# A nanobody against a barstar domain-containing protein

The target is a barstar (barnase inhibitor) domain-containing protein from an Elusimicrobiota bacterium, possibly one domain of it.

Target sequence: MIFIMNDNFLATPLPPDIADMTVFEAAAISASARRAGFAVFELDGAGMKAKPALMEHIARSLAFPGDFGENWDALIDYLGDMANFHKNNKILILIGAAAEIAGSDPALYSELRNVCGLACNNAREWSKGAVILKFIFIS

Starting nanobody: QVQLVESGGGLVQAGGSLRLSCAASGSLSKYALAGWYRQAPGKQRELVAAIYSGGTAYYADSVKGRFTLSRDNAKNTVYLQMNSLKPEDTAVYYCNVQGAREYWGQGTQVTVSS

The two are predicted to dock like this:
């Protein structure tokens, strides 16, 4: 199961863009992604339980350039441009302890997932399919 | 960049205990996830236990109830208390941290004799 998802999920810029899994499943996929040349980023959902904290944690953890505007539209744009920031067309972002976000603020969690999906679509469209941007939410 | 130094490995009889330590040369707060992996001869490296900087900890089924992972942020050290050790726990144990980058320790041998 995990091996099949790993092959399909990471191998294409096409959906699915977002996966949900355990830390043990994510560890196997993260290892495979690093061997395949992905830039892999591990975030902690415990630091993302309110919108201001979420924006700051993401911007710092992903090393966003300049003054990030700390709003959803800016986040979509910056996430969509990760390949350019990091000089790597293969980006995997892991959001650990994601249940802490969902438990604290379900609406914030839903908005974050929407933003991640929109960012993946933008990365794919802007690069004509050359960029792979994927998110894993870990619970 | 950070360096990770494991200690506490060795030879122990089945049923015994060991405490592994992983000391980081810099702040562990930069890394969302810290933990321990192990690799037994002829097997793939596997995650044993992991802890997020917010305190959420996870354990492989094979070690639940026997191993306890803890983190001392003031000392930038991660500990793995291993109780009720079995011969199948014999492996090289590696400390690992992950954030925007991943770092590994050199590994420490744990050998459990029957």
């Amino acid at each position: 199961m995990i091996f099949i998802m790993n092959d399909n999920f990471l191998a294409t810029p096409l959906p699915p863009d977002i996966a949900d899994m355990t830390v043990f499943e994510a560890a196997a996929i993260s290892a495979s992604a690093r061997r395949a040349g992905f830039a892999v980023f591990e975030l902690d959902g415990a630091g993302m339980k309110a919108k201001p904290a979420l924006m700051e944690h993401i911007a710092r953890s992903l090393a966003f350039p300049g003054d990030f505007g700390e709003n959803w539209d800016a986040l979509i744009d910056y996430l969509g441009d990760m390949a350019n920031f990091h000089k790597n067309n293969k980006i995997l972002i892991l959001i650990g302890a994601a249940a802490e976000i969902a438990g604290s603020d379900p609406a914030l969690y839903s908005e974050l997932r929407n933003v991640c999906g929109l960012a993946c679509n933008n990365a794919r469209e802007w690069s004509k399919g050359a960029v792979i941007l994927k998110f894993i939410f870990i619970s | 960049q950070v360096q990770l130094v494991e200690s506490g490995g060795g030879l122990v009889q089945a049923g015994g205990s060991l405490r592994l330590s992983c000391a980081a040369s810099g702040s562990l707060s930069k890394y969302a996830l810290a933990g321990w992996y192990r690799q037994a001869p002829g097997k793939q490296r596997e995650l044993v236990a992991a802890i997020y900087s917010g305190g959420t900890a996870y354990y492989a089924d094979s070690v639940k109830g026997r191993f306890t992972l803890s983190r001392d942020n003031a000392k930038n050290t991660v500990y793995l208390q291993m109780n009720s050790l079995k011969p199948e726990d014999t492996a090289v144990y590696y400390c690992n941290v992950q954030g925007a980058r991943e770092y590994w320790g050199q590994g420490t041998q744990v050998t459990v004799s029957s």

Everything we say about structure and binding comes from computed predictions, with nothing measured.

## The target's strand and neighboring helix

We begin with p.Ala32Ser, numbering sequentially along each chain, and the predicted effect on binding is strongly unfavorable. Binder Ala32, in CDR1, rests against the target strand at Glu42, Leu43 and Asp44. With serine, the model finds no reliable pose. Perhaps the spot has no room or partner for a hydroxyl.

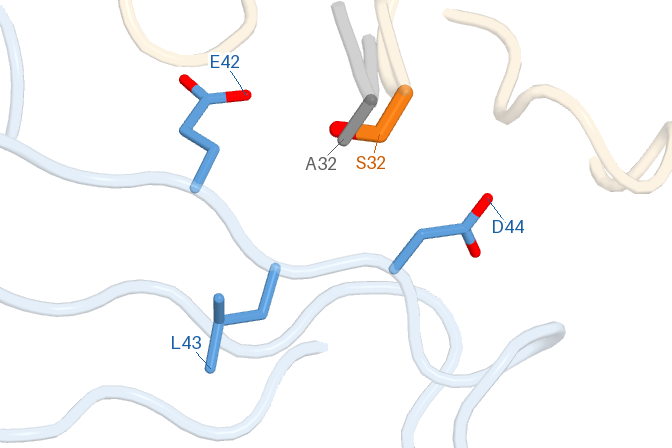
The swap p.Ala32Ser beside target Glu42, Leu43 and Asp44, with the old side chain gray, the new one orange and target residues blue. Dashes in these pictures mark polar contacts in a single prediction; the text follows the consensus of the predictions, so the two can differ.

Next we make p.Tyr58Trp, and what follows is a large predicted impairment. Binder Tyr58, in CDR2, lies against target Val23 and Phe24, a hydrophobic helical patch, and Ser139. Tryptophan leaves the docking uncertain, plausibly because its double ring is too bulky.

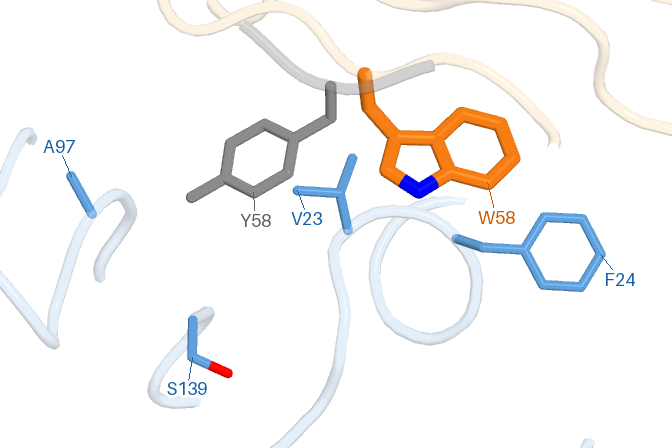
The swap p.Tyr58Trp near target Val23, Phe24 and Ser139.

If we try p.Tyr52Met/p.Gly99Asn, the binder is expected to bind far less strongly. Its CDR2 Tyr52 hydrogen-bonds to target Glu42 and packs against Glu42, Asp44 and Gly96, while its CDR3 Gly99 bonds to Glu42 backbone to backbone. This candidate has no dependable pose, and we cannot divide the blame between the swaps.

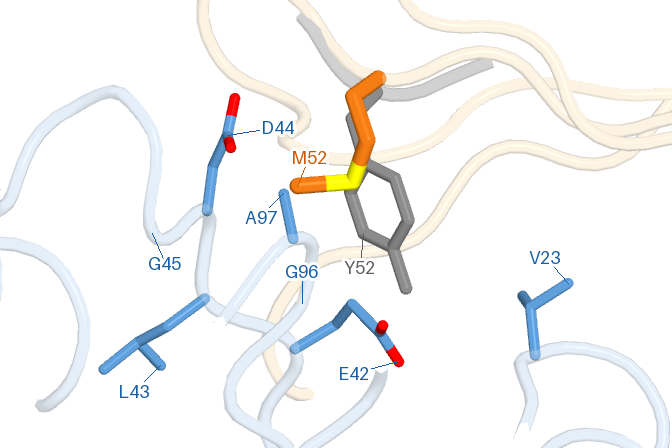
The swap p.Tyr52Met, laid onto the earlier pose, near target Glu42, Asp44 and Gly96.

For p.Tyr52Asp, the computed effect is strongly unfavorable, with no trustworthy pose. Aspartate removes the binder's ring and brings negative charge toward target Glu42 and Asp44, so lost packing and repulsion may both contribute.

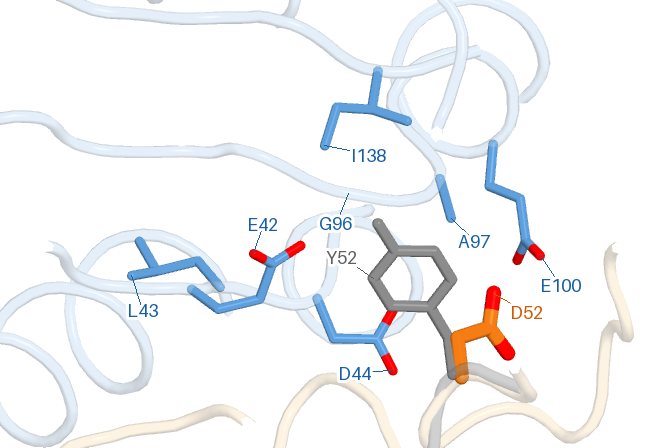
The swap p.Tyr52Asp, laid onto the earlier pose, near target Glu42, Asp44 and Gly96.

## The CDR2 flank and CDR3

Now take p.Tyr58Phe, which brings a predicted impairment. The binder's ring still meets target Val23 but loses Phe24 and Ser139. Only a hydroxyl is gone, so a polar group may help seat the ring.

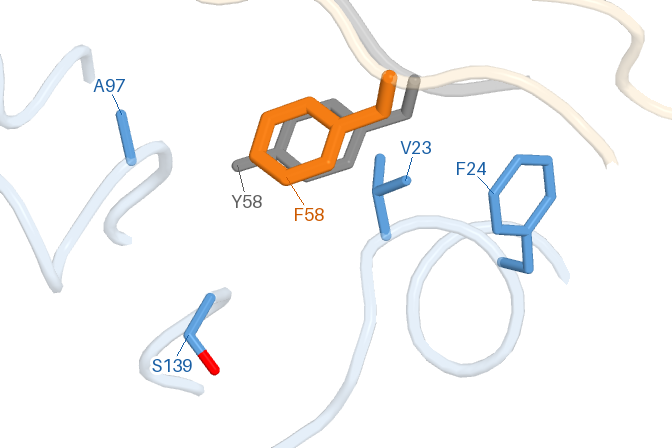
The swap p.Tyr58Phe near target Val23, Phe24 and Ser139.

With p.Thr56Lys, the binder is expected to bind about as strongly as before. Its CDR2 Thr56 hydrogen-bonds to Glu100 on a target helix, whereas lysine only grazes that residue. The charge is complementary, but no salt bridge forms, and the starting design remains the current lead.

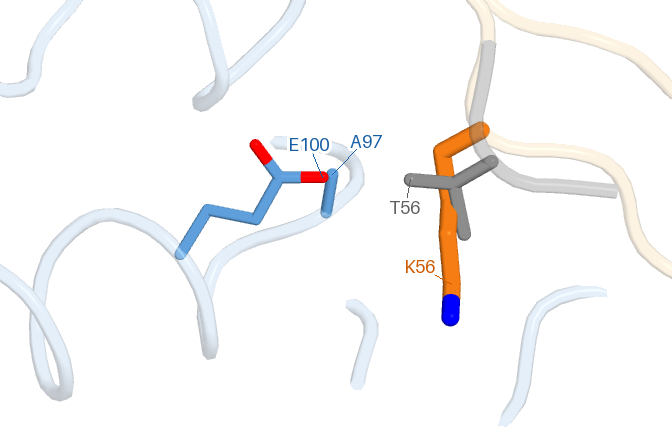
The swap p.Thr56Lys near target Ala97 and Glu100.

For p.Ala32Ser/p.Gln98Pro, the predicted effect is unfavorable. Binder Ala32 and CDR3 Gln98 both normally touch target Glu42, and this candidate has no convincing pose. Proline could distort the loop, but the serine swap is damaging alone, so we learn little about proline.

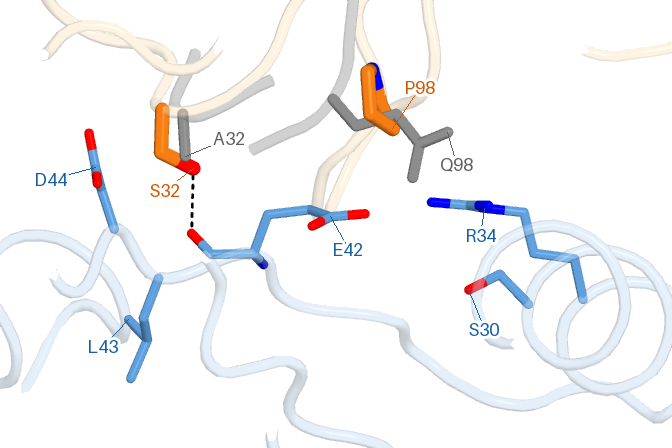
The swaps p.Ala32Ser/p.Gln98Pro near target Arg34, Glu42 and Asp44.

We change the binder by p.Tyr58His/p.Arg101Ala, and a predicted enhancement follows. Binder His58 keeps target Val23 and Phe24 while letting go of Ser139. Binder position 101, in CDR3, has no lasting target contact as either residue. A compact, polar ring may suit the patch, but the contacts do not explain the gain, and neither swap is tested alone. Both go forward in the current lead.

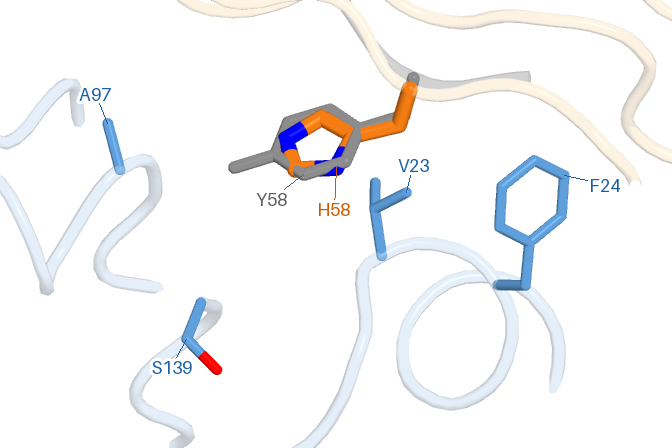
The swap p.Tyr58His near target Val23, Phe24 and Ser139.

## Around the target's acidic residues

If we add p.Gln98Ser, the binder is expected to bind more strongly. Its glutamine simply leans on target Glu42, whereas serine hydrogen-bonds to it. Meanwhile, binder Tyr52 loses its own bond to Glu42, so the short hydroxyl side chain may be the better-placed partner. This candidate becomes the current lead.

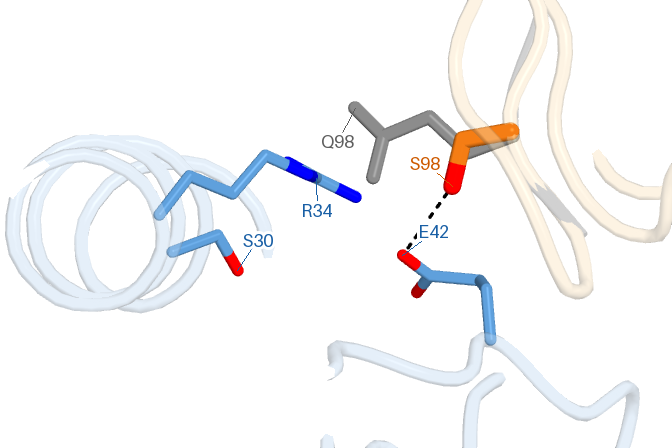
The swap p.Gln98Ser near target Ser30, Arg34 and Glu42.

For p.Tyr52Ser, the modelled effect is strongly unfavorable. In the current lead, binder Tyr52 packs against target Asp44 and Gly96. Serine offers a hydroxyl without the ring, and no reliable pose emerges, suggesting that the packing matters in its own right.

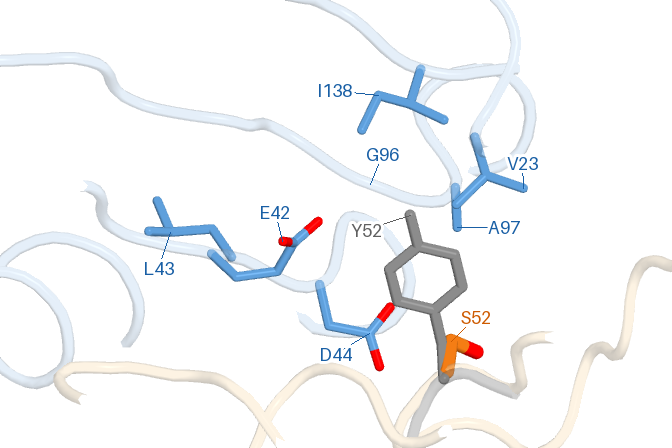
The swap p.Tyr52Ser, laid onto the earlier pose, near target Asp44 and Gly96.

Now we make p.Tyr52Gln, and a large predicted impairment follows, again without a settled pose. Glutamine reaches farther than serine, but it probably cannot replace a broad, flat ring against target Asp44 and Gly96.

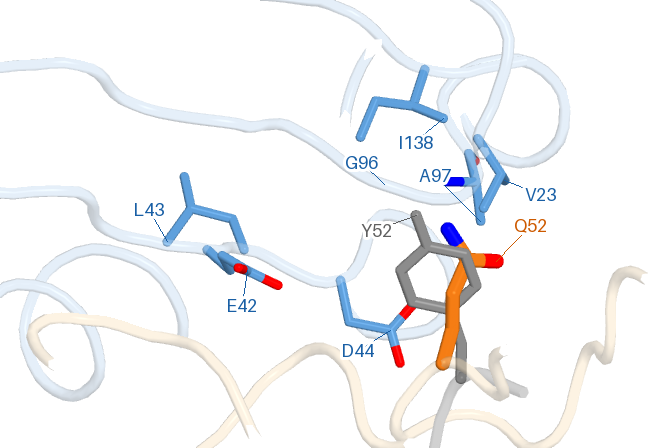
The swap p.Tyr52Gln near target Asp44 and Gly96.

Give the binder p.Thr56Arg, and it is expected to bind more strongly. Threonine's hydrogen bond to target Glu100 gives way to packing and a salt bridge. Arginine's long reach and broad guanidinium group may engage the carboxylate where lysine does not, although lysine is tested in an earlier background. We carry Arg56 into the current lead.

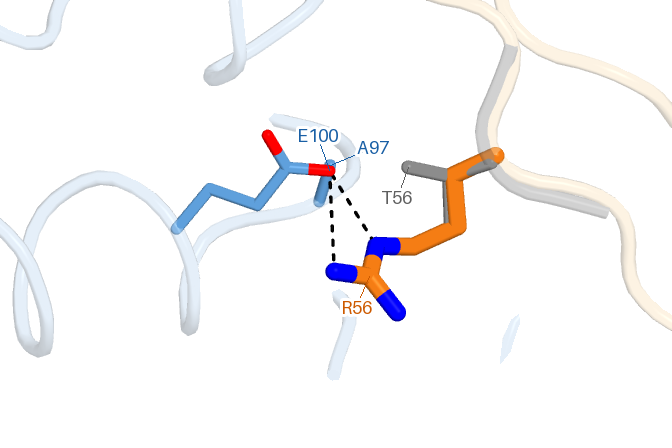
The swap p.Thr56Arg near target Ala97 and Glu100.

## Where CDR1 and CDR2 meet the target

For p.Leu33Ile/p.Gly54Asp, the computed effect is strongly unfavorable. Binder Leu33, in CDR1, rests on target Glu42, and the backbone of binder Gly54, in CDR2, hydrogen-bonds to target Asp44. The candidate cannot be placed with confidence. Isoleucine branches closer to the backbone and aspartate puts acid near acid, so either could be responsible.

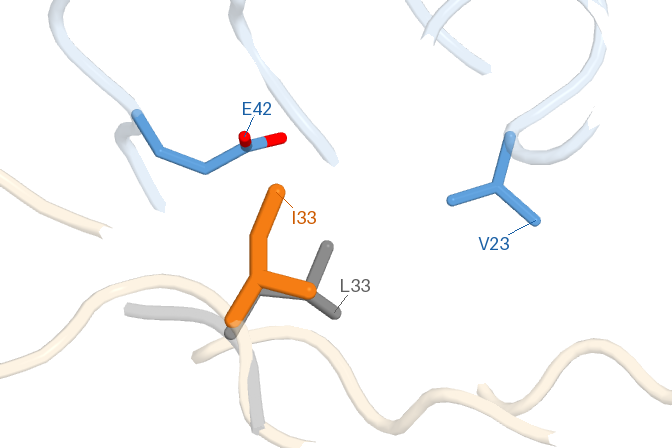
The swap p.Leu33Ile, laid onto the earlier pose, near target Val23 and Glu42.

We change the binder by p.Ala32His, and the prediction is a large impairment. Alanine's fit against target Glu42, Leu43 and Asp44 gives way to uncertain docking. Together with the serine result, this suggests a pocket sized for a methyl group.

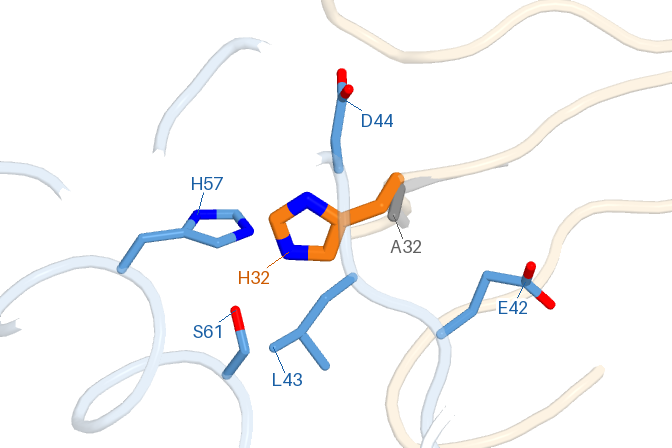
The swap p.Ala32His, laid onto the earlier pose, near target Glu42, Leu43 and Asp44.

If we try p.Tyr52Met/p.Gly99Ala, binding is expected to be far weaker, and no dependable pose appears. The binder loses its ring against target Asp44 and Gly96 and gains a methyl where its backbone bonds to target Glu42. Losing the tyrosine could be enough, so glycine's importance remains open.

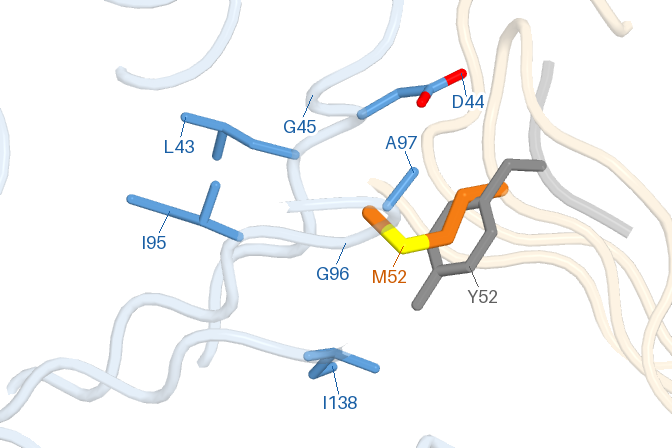
The swap p.Tyr52Met, laid onto the earlier pose, near target Asp44 and Gly96.

For p.His58Lys, the predicted effect is unfavorable. Lysine still lies against target Val23 and Phe24, but other contacts shift. Binder Leu33 reaches target Val23, and binder Tyr52 regains its packing and hydrogen bond with target Glu42. However, binder Gly54 loses its bond to target Asp44, and binder Arg56 no longer packs against target Glu100. A flexible chain may position CDR2 less well than histidine's ring.

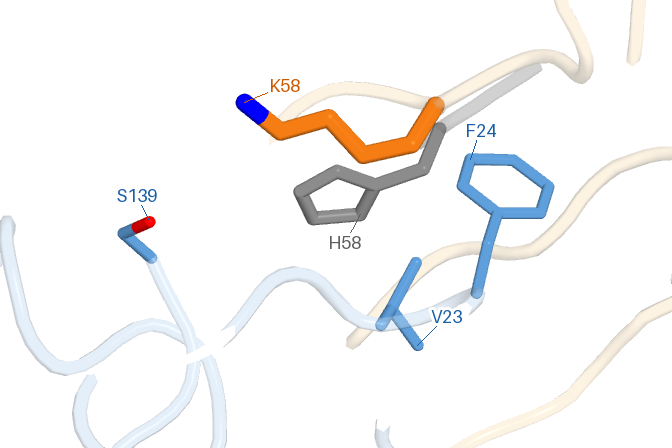
The swap p.His58Lys near target Val23, Phe24 and Ser139.

We make p.Ser53Ala/p.Tyr59Trp, both in CDR2, and a large predicted impairment follows. Binder Ser53 hydrogen-bonds to target Asp44 through both backbone and side chain, while binder Tyr59 just brushes target Phe24. The candidate has no reliable pose. We might suspect the missing serine hydroxyl, but the bulkier tryptophan could also contribute.

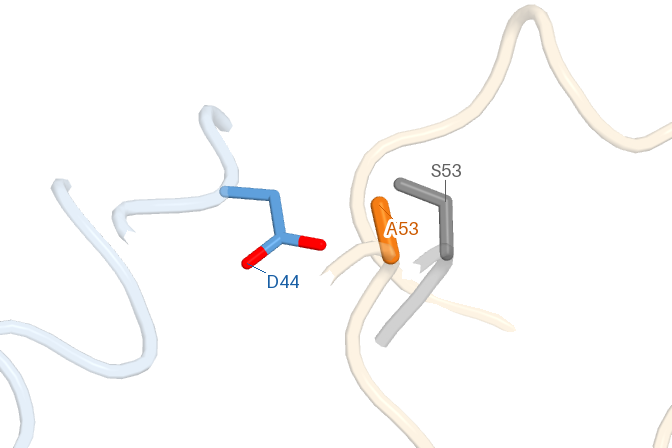
The swap p.Ser53Ala, laid onto the earlier pose, near target Asp44.

## What this target wants

Our best design carries p.Thr56Arg/p.Tyr58His/p.Gln98Ser/p.Arg101Ala. It is predicted to bind far better than the start, with a confidently modelled interface.

Final nanobody: QVQLVESGGGLVQAGGSLRLSCAASGSLSKYALAGWYRQAPGKQRELVAAIYSGGRAHYADSVKGRFTLSRDNAKNTVYLQMNSLKPEDTAVYYCNVSGAAEYWGQGTQVTVSS

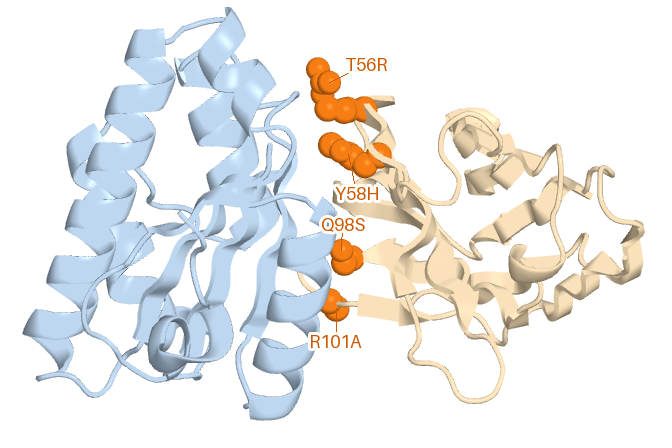
The final complex, with the target pale blue, the binder pale orange and the side chains that differ from the start as orange spheres.

Along the target strand from Glu42 to Asp44, the predictions favor close packing and short hydrogen-bonding groups: the binder's tiny Ala32, aromatic Tyr52 and hydroxyl-bearing Ser98. Binder Leu33, Ser53, Gly54 and Gly99 also hold this strand and seem worth keeping, though none is changed alone.

At target Val23 and Phe24, the predictions favor a modest ring with a polar group at binder position 58, with histidine's advantage seen only alongside Ala101. The binder's framework residues Leu47 and Ala60 share that patch. Target Glu100 is best met by arginine at binder position 56. Binder Ala100 on target Phe41, and a salt bridge from binder Glu102 to target Arg34, complete the interface but go untested.

On the binder, the predictions argue against enlarging Ala32, replacing Tyr52 with a nonaromatic residue, or putting tryptophan, phenylalanine or lysine at position 58. New acidic side chains near target Glu42 and Asp44 also look risky, although charge is never isolated as the cause.